Changing a nanobody against an ester cyclase from Aliamphritea

A glutamine on one of the target's helices sat at the centre of this site, its amide able both to give and to accept hydrogen bonds. The target was an ester cyclase from Aliamphritea, or possibly one domain of it, and the binder was a nanobody. All structures and binding outcomes here were computed predictions, untested by experiment.

Target sequence: MFLTKQFNKSATLLTTTAAAMILSTNALALSVEEGGAIVKPFYDFLSNPTDTRQADKARQSFHSDWQSFYDNSGSKNLDQTIETLSGIGQLIPDLNWEIKDIKIAGDTVIVRGEATGTPAGDFFGVAHSGNSFKIMSIDMHTVEDGKVKTSYHIEDWATAMRQLSQAK

Starting nanobody: DVQLVESGGGLVQPGGSLRLSCAASESISRFLVLAWYRQGPGEQRELVAVIGNRGRTFYADSVKGRFTISRDNAKNMVYLLMSNLRPEDTAVYYCNRNAKEPWGQGTQVTVSS

Folding the sequences together gives this model.
Amino acid sequence: MFLTKQFNKSATLLTTTAAAMILSTNALALSVEEGGAIVKPFYDFLSNPTDTRQADKARQSFHSDWQSFYDNSGSKNLDQTIETLSGIGQLIPDLNWEIKDIKIAGDTVIVRGEATGTPAGDFFGVAHSGNSFKIMSIDMHTVEDGKVKTSYHIEDWATAMRQLSQAK
Amino acid sequence: DVQLVESGGGLVQPGGSLRLSCAASESISRFLVLAWYRQGPGEQRELVAVIGNRGRTFYADSVKGRFTISRDNAKNMVYLLMSNLRPEDTAVYYCNRNAKEPWGQGTQVTVSS
């Protein structure tokens, strides 16, 4: 009678191990819909960067210790990023940042964007002309617990400078 | 809607100084950013100076070193201290929180010999 009880305990342990492995793999995957929903408030803010309500919505997408890496040596925290972007919003009143594509790589949301704008003053040393730019951006947002922990990003500002410098 | 009222403009000789003021109808501590713009005769409105909610400033190259933007959140005031004024600084000056309508009536600054 005791052999049947030991056999049942062994089968229970095997079932528990398989369930744990399944739960572990499912916890790592983001869908395009989930990743898009997490990051969208930031792109809404990028298109209205002087708007305090849009800034507050965007803050909710990020960890409090989020870092934005804009080159190999520099980063900004969330408060610094919002202040910098709000200043850019004064310089470029019609700034619009459209999501063009979203890809998922594990816990990383990769966004290809398109930024357009008409600076209301000098920009990157290019004199105010009333010219507009239209450029590509690539952003990589790594998500932890449903919020962005780190971001790496590049924008094609070199093309913007050429577009803004064109003679009429 | 927030109202921003500009004042402190006037006629001044080249090399002179003026301080422009911008009074807000609401607490400016709620704004991420405030700015001064100017529009000369027949010109586009252009950005002059920016101040963020953490005190970071930006200036157009043409005014850098001569103009100082500041904000006093307790008084709901934004200021533009203009020094070493030049004839090309002649414009209507506006303050704004979002670079969009509505704009105030502005304050005229005229620099003439």

Numbering runs sequentially along each chain, without an antibody scheme. The glutamine, Q90, was surrounded by the nanobody's CDRs and framework. Nearby, the target offered acidic D79 and E83, a largely nonpolar patch around F45 and I82, and loops carrying N48, T50 and P93. Each mutant was compared with the template, meaning the best design so far.

The first mutant combined R30→L, R54→K and R97→S. The backbones of R30 and R97 had hydrogen-bonded to target T52 and Q90, while R54, in CDR2, had formed salt bridges with target D79 and E83. It ranked lower. Both backbone bonds survived, but K54 reached only D79, and binder G55 lost its bond to E83. A looser hold on E83 may have contributed.

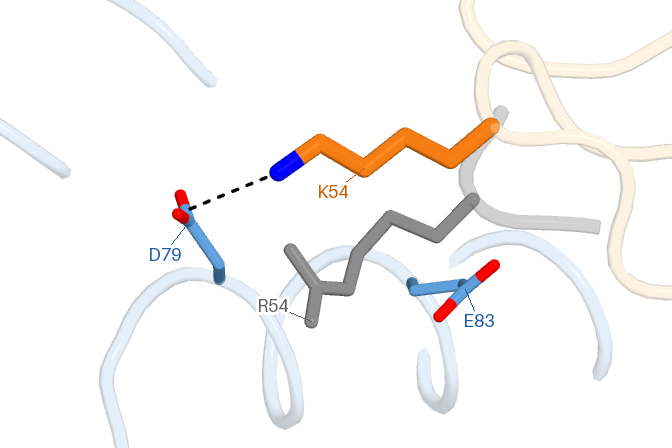
R54→K beside target D79 and E83, with the old side chain gray, the new one orange and target residues blue. Only one of the repeated predictions is pictured each time, with dashes for its possible hydrogen bonds; the text counts only contacts that most of the models share.

Next came N98→G and K100→R, at CDR3 residues that had only grazed the target, the former at T50 and Q90, the latter at N48 and P93. The pair was predicted to be severely damaging, and no reliable complex emerged. Such light contacts hardly explained this, though glycine may have made the loop too flexible.

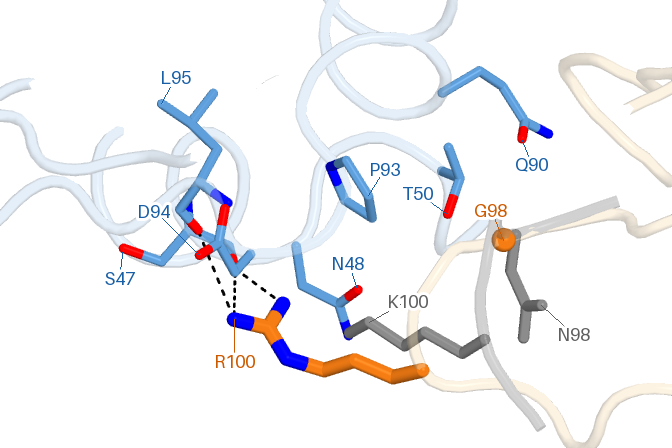
K100→R and N98→G, with target N48, T50, Q90 and P93.

L32→D, R97→V and N98→G were then tried together. L32, in CDR1, had lain against target F45, T50, T52, I82 and S86, while R97 and N98 had been beside Q90. This mutant ranked far lower and could not be placed with confidence. Burying a carboxylate in a greasy patch is costly, but the glycine was again a suspect.

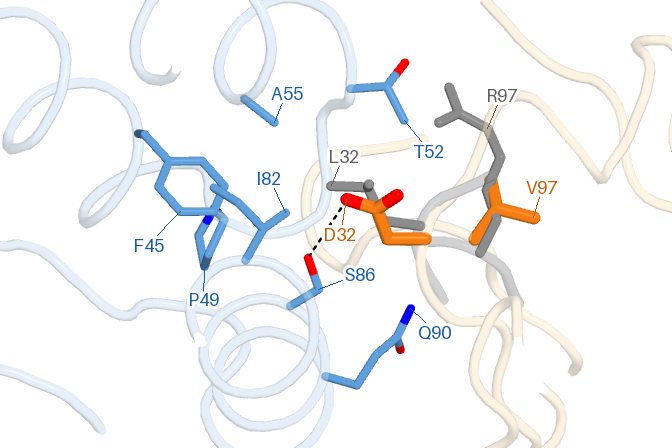
L32→D and R97→V, with target F45, I82, S86 and Q90.

Another mutant carried G52→F, R54→S and K100→R. G52, in CDR2, had scarcely reached target E83, R54 had paired with both acids, and K100 had brushed N48 and P93. The result was a predicted gain, and this became the template. F52 packed against target E83 and G87, S54 hydrogen-bonded to E83, and binder R56 formed a salt bridge with it. R100 bonded to target N48 and the backbones of S47 and P93. The ring plausibly covered helix surface left exposed by G87's lack of a side chain, though no change could be credited alone. Its arginine also pointed to N98→G as the earlier pair's likelier problem.

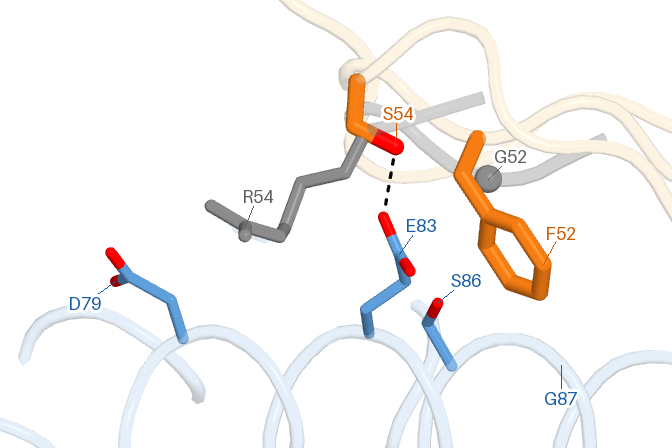
R54→S and G52→F, with target D79, E83, S86 and G87.

L32→Y and R100→L followed, replacing the leucine on the target's F45 and I82 patch and the arginine bonded to its loops. The mutant was expected to be a much weaker binder, with no dependable pose. Tyrosine may have been too bulky, and leucine's side chain could make none of the arginine's hydrogen bonds.

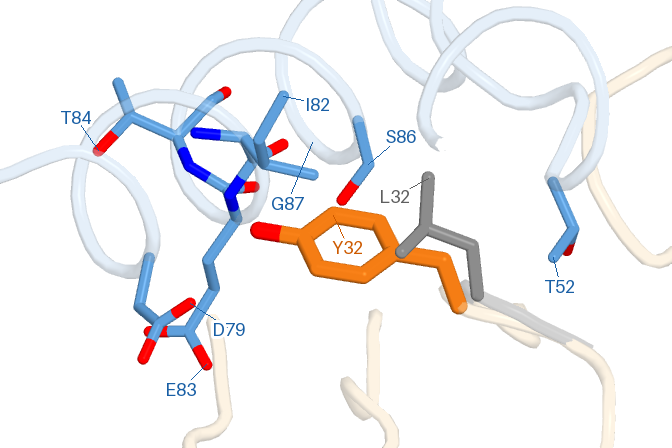
L32→Y laid onto the template's pose, near target T52, I82, E83 and S86.

F52→L was paired with N96→D. The phenylalanine had covered target E83 and G87, and N96, in CDR3, had by now only a glancing contact with Q90. The predicted loss was large. L52 kept E83 but lost G87, and although D96 hydrogen-bonded to Q90, binder R97 no longer did. Leucine may have covered the helix less well than a flat ring, or the new charge may have been poorly accommodated.

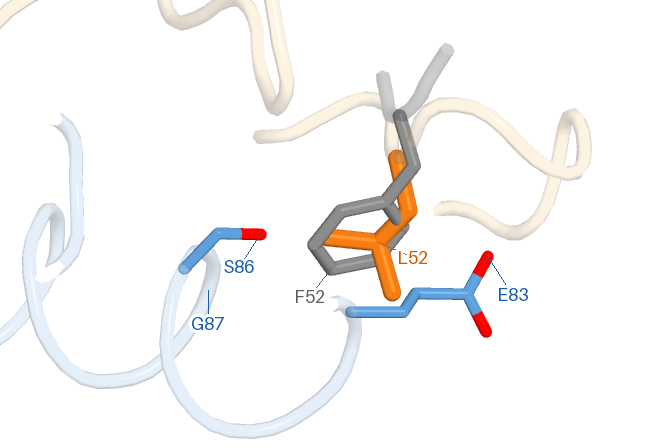
F52→L, with target E83, S86 and G87.

S54→H and N98→Q enlarged the serine bonded to target E83 and the asparagine skimming T50 and Q90. Together they were predicted to be very harmful, leaving the binding mode unresolved. Either could have crowded the interface, and position 98 had now been changed without glycine, so flexibility could not be the whole explanation there.

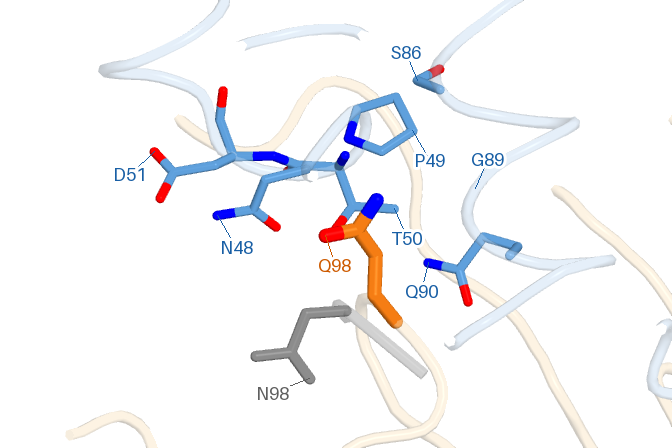
N98→Q laid onto the template's pose, near target N48, T50 and Q90.

F52→I came with N98→G, removing the ring from target E83 and G87 and the amide from beside T50 and Q90. This mutant ranked far lower and had no convincing pose. Branched isoleucine may have fitted the helix badly, but every mutant lacking N98 had fared this way, suggesting that the asparagine helped shape CDR3.

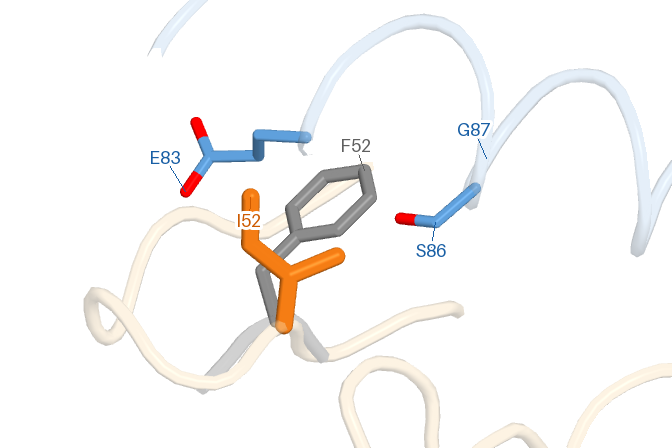
F52→I laid onto the template's pose, near target E83, S86 and G87.

In CDR1, R30→H and L34→R changed a residue whose backbone bonded to target T52 and one that lay just within reach of Q90. The mutant was expected to be a weaker binder. H30 kept the backbone bond, and R34 made no lasting target contact. The contacts explained little, but position 34 usually faces a nanobody's core, where a charge would be unwelcome.

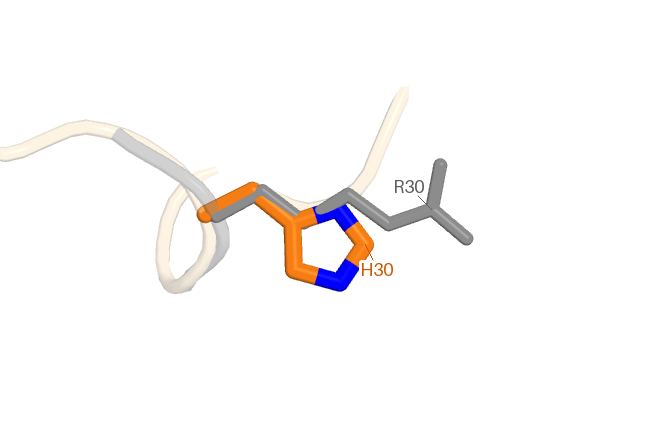
R30→H, with no target residue close enough to be drawn.

F31→N, N96→P and R97→T were introduced together. F31 and N96 had lightly touched target T52 and Q90, respectively, and R97's backbone had bonded to Q90. The combination ranked lower. N31 still grazed T52, P96 made no steady contact, and T97 merely brushed T50. Binder R30 traded its T52 bond for a salt bridge with target D56, and L32 slipped off F45 and T50. Proline may have distorted CDR3, while CDR1 also seemed to shift.

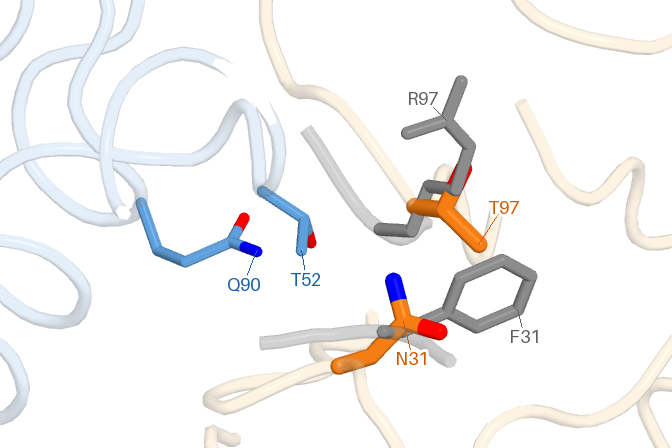
R97→T and F31→N, with target T52 and Q90.

L34→M and E101→S involved little direct contact, since L34 had only skirted target Q90 and E101, in CDR3, had no consistent partner. They were predicted to be helpful and were carried forward. Neither new residue held a steady target contact, but binder N98 and A99 gained hydrogen bonds to target T50 and framework Y37 packed on Q90, while L32 lost F45 and R100 lost its N48 bond. The benefit was probably indirect, perhaps from the loops settling differently.

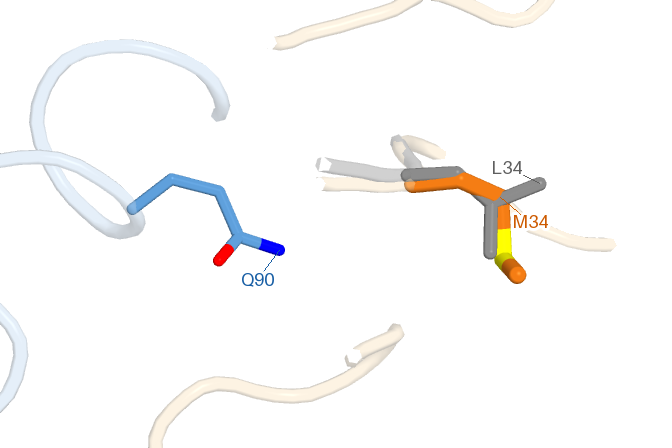
L34→M, with target Q90.

Then came V33→S and R100→K. V33, in CDR1, had packed on target T50, S86 and Q90, and R100 now bonded to the backbones of S47 and L95 and rested on N48 and D94. The mutant ranked higher and became the template. S33 hydrogen-bonded to Q90, the restored K100 bonded to N48, and L32 regained F45, although the CDR3 bonds to T50 went. A small hydroxyl may have suited the glutamine's amide better than valine's methyl groups.

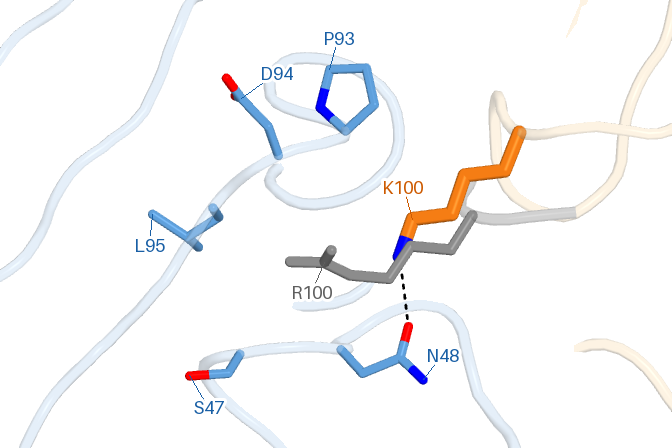
R100→K, with target S47, N48, P93, D94 and L95.

S33→T and A35→G altered two CDR1 neighbours of target Q90, the first hydrogen-bonded to it and the second packed against it. This was a predicted loss. T33 kept the bond and added packing on S86 and Q90, but G35 hardly reached Q90, and binder L32 lost target A55. Removing alanine's methyl may have left a gap, or branching at 33 may have nudged the loop.

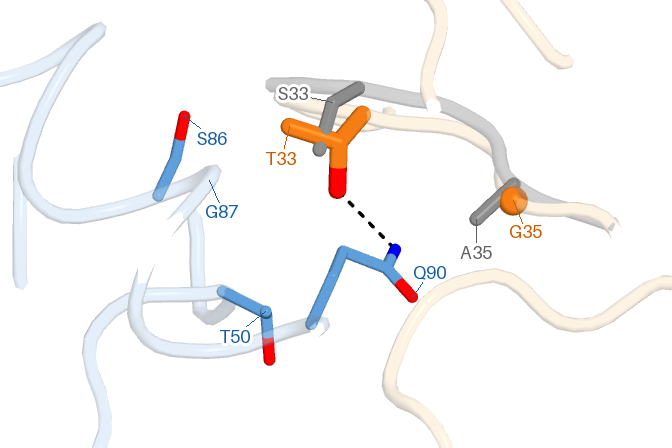
S33→T and A35→G, with target T50, S86, G87 and Q90.

L32→Q and A35→S put polar groups where leucine had spanned target F45, T50, T52, A55, I82 and S86 and alanine had met Q90. The pair was predicted to be damaging. Q32 retained only I82 and S86, while S35 kept its packing and added a hydrogen bond to Q90. That bond apparently could not make up for the lost nonpolar contact.

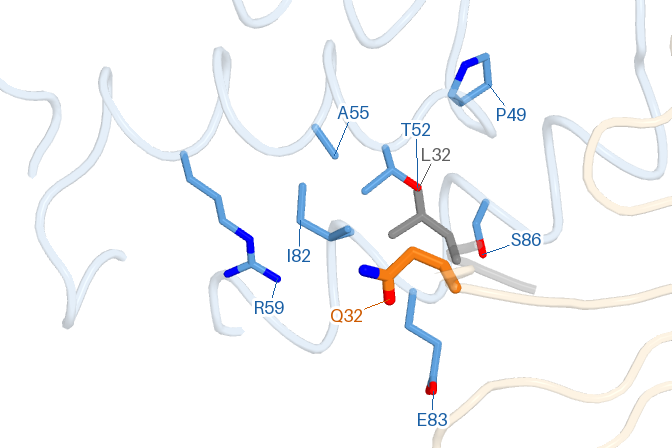
L32→Q, with target T52, A55, I82 and S86.

L32→W, S33→A and R56→K changed the leucine on that same patch, the serine bonded to target Q90 and the arginine paired with E83. The mutant was expected to be a far weaker binder, and its placement was uncertain. Tryptophan probably overfilled the leucine's space, though the missing hydroxyl and guanidinium could also have mattered.

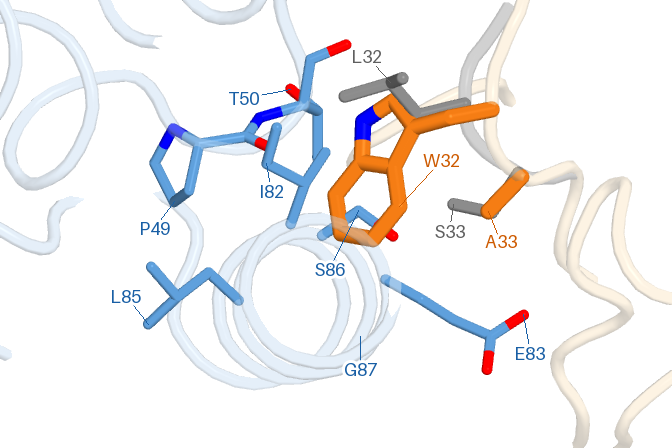
L32→W and S33→A laid onto the template's pose, near target T50, I82 and S86.

S54→K was combined with A99→L. The serine had bonded to target E83, and the CDR3 alanine had rested on P93. This mutant ranked far lower. K54 formed a salt bridge with D79 in place of the E83 bond, and L99 still packed on P93. Binder L32 and S33 gained backbone bonds, but L32 lost target A55 and K100 lost N48. As before, lysine at 54 may have given up the more useful acid, and leucine may have crowded CDR3.

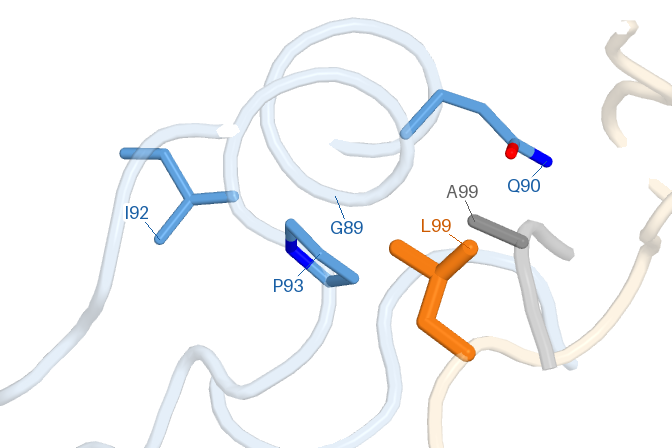
A99→L, with target G89, Q90, I92 and P93.

The best design overall was the template produced by V33→S and R100→K, which ranked far higher than the start and had a confidently predicted interface. Its net changes were V33→S, L34→M, G52→F, R54→S and E101→S.

Final nanobody: DVQLVESGGGLVQPGGSLRLSCAASESISRFLSMAWYRQGPGEQRELVAVIFNSGRTFYADSVKGRFTISRDNAKNMVYLLMSNLRPEDTAVYYCNRNAKSPWGQGTQVTVSS

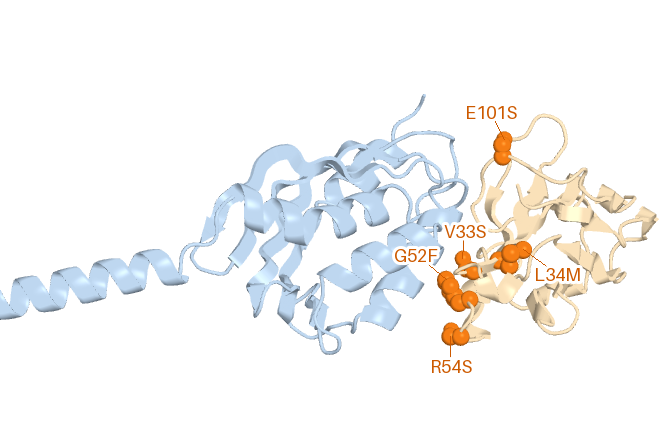
The final complex, with the target pale blue, the binder pale orange and side chains that differ from the start as orange spheres.

The predictions favored a binder that enclosed target Q90, with hydrogen bonds from S33, Y37 and the backbone of R97, and packing from A35, L47 and V50. They favored a medium-sized hydrophobic leucine at binder position 32 for the target's F45 and I82 patch, an aromatic ring at 52 over G87, and a small hydroxyl at 54 with arginine at 56 for E83. In CDR3, they favored asparagine at 98 by target T50, alanine at 99 on P93, and lysine or arginine at 100 near N48. They argued against polar or bulky residues at binder position 32, aliphatic ones at 52, lysine or histidine at 54, a charge at 34, and replacing N98. Because changes always came in groups, these preferences remain inferences, best supported by the repeated results at positions 32 and 98.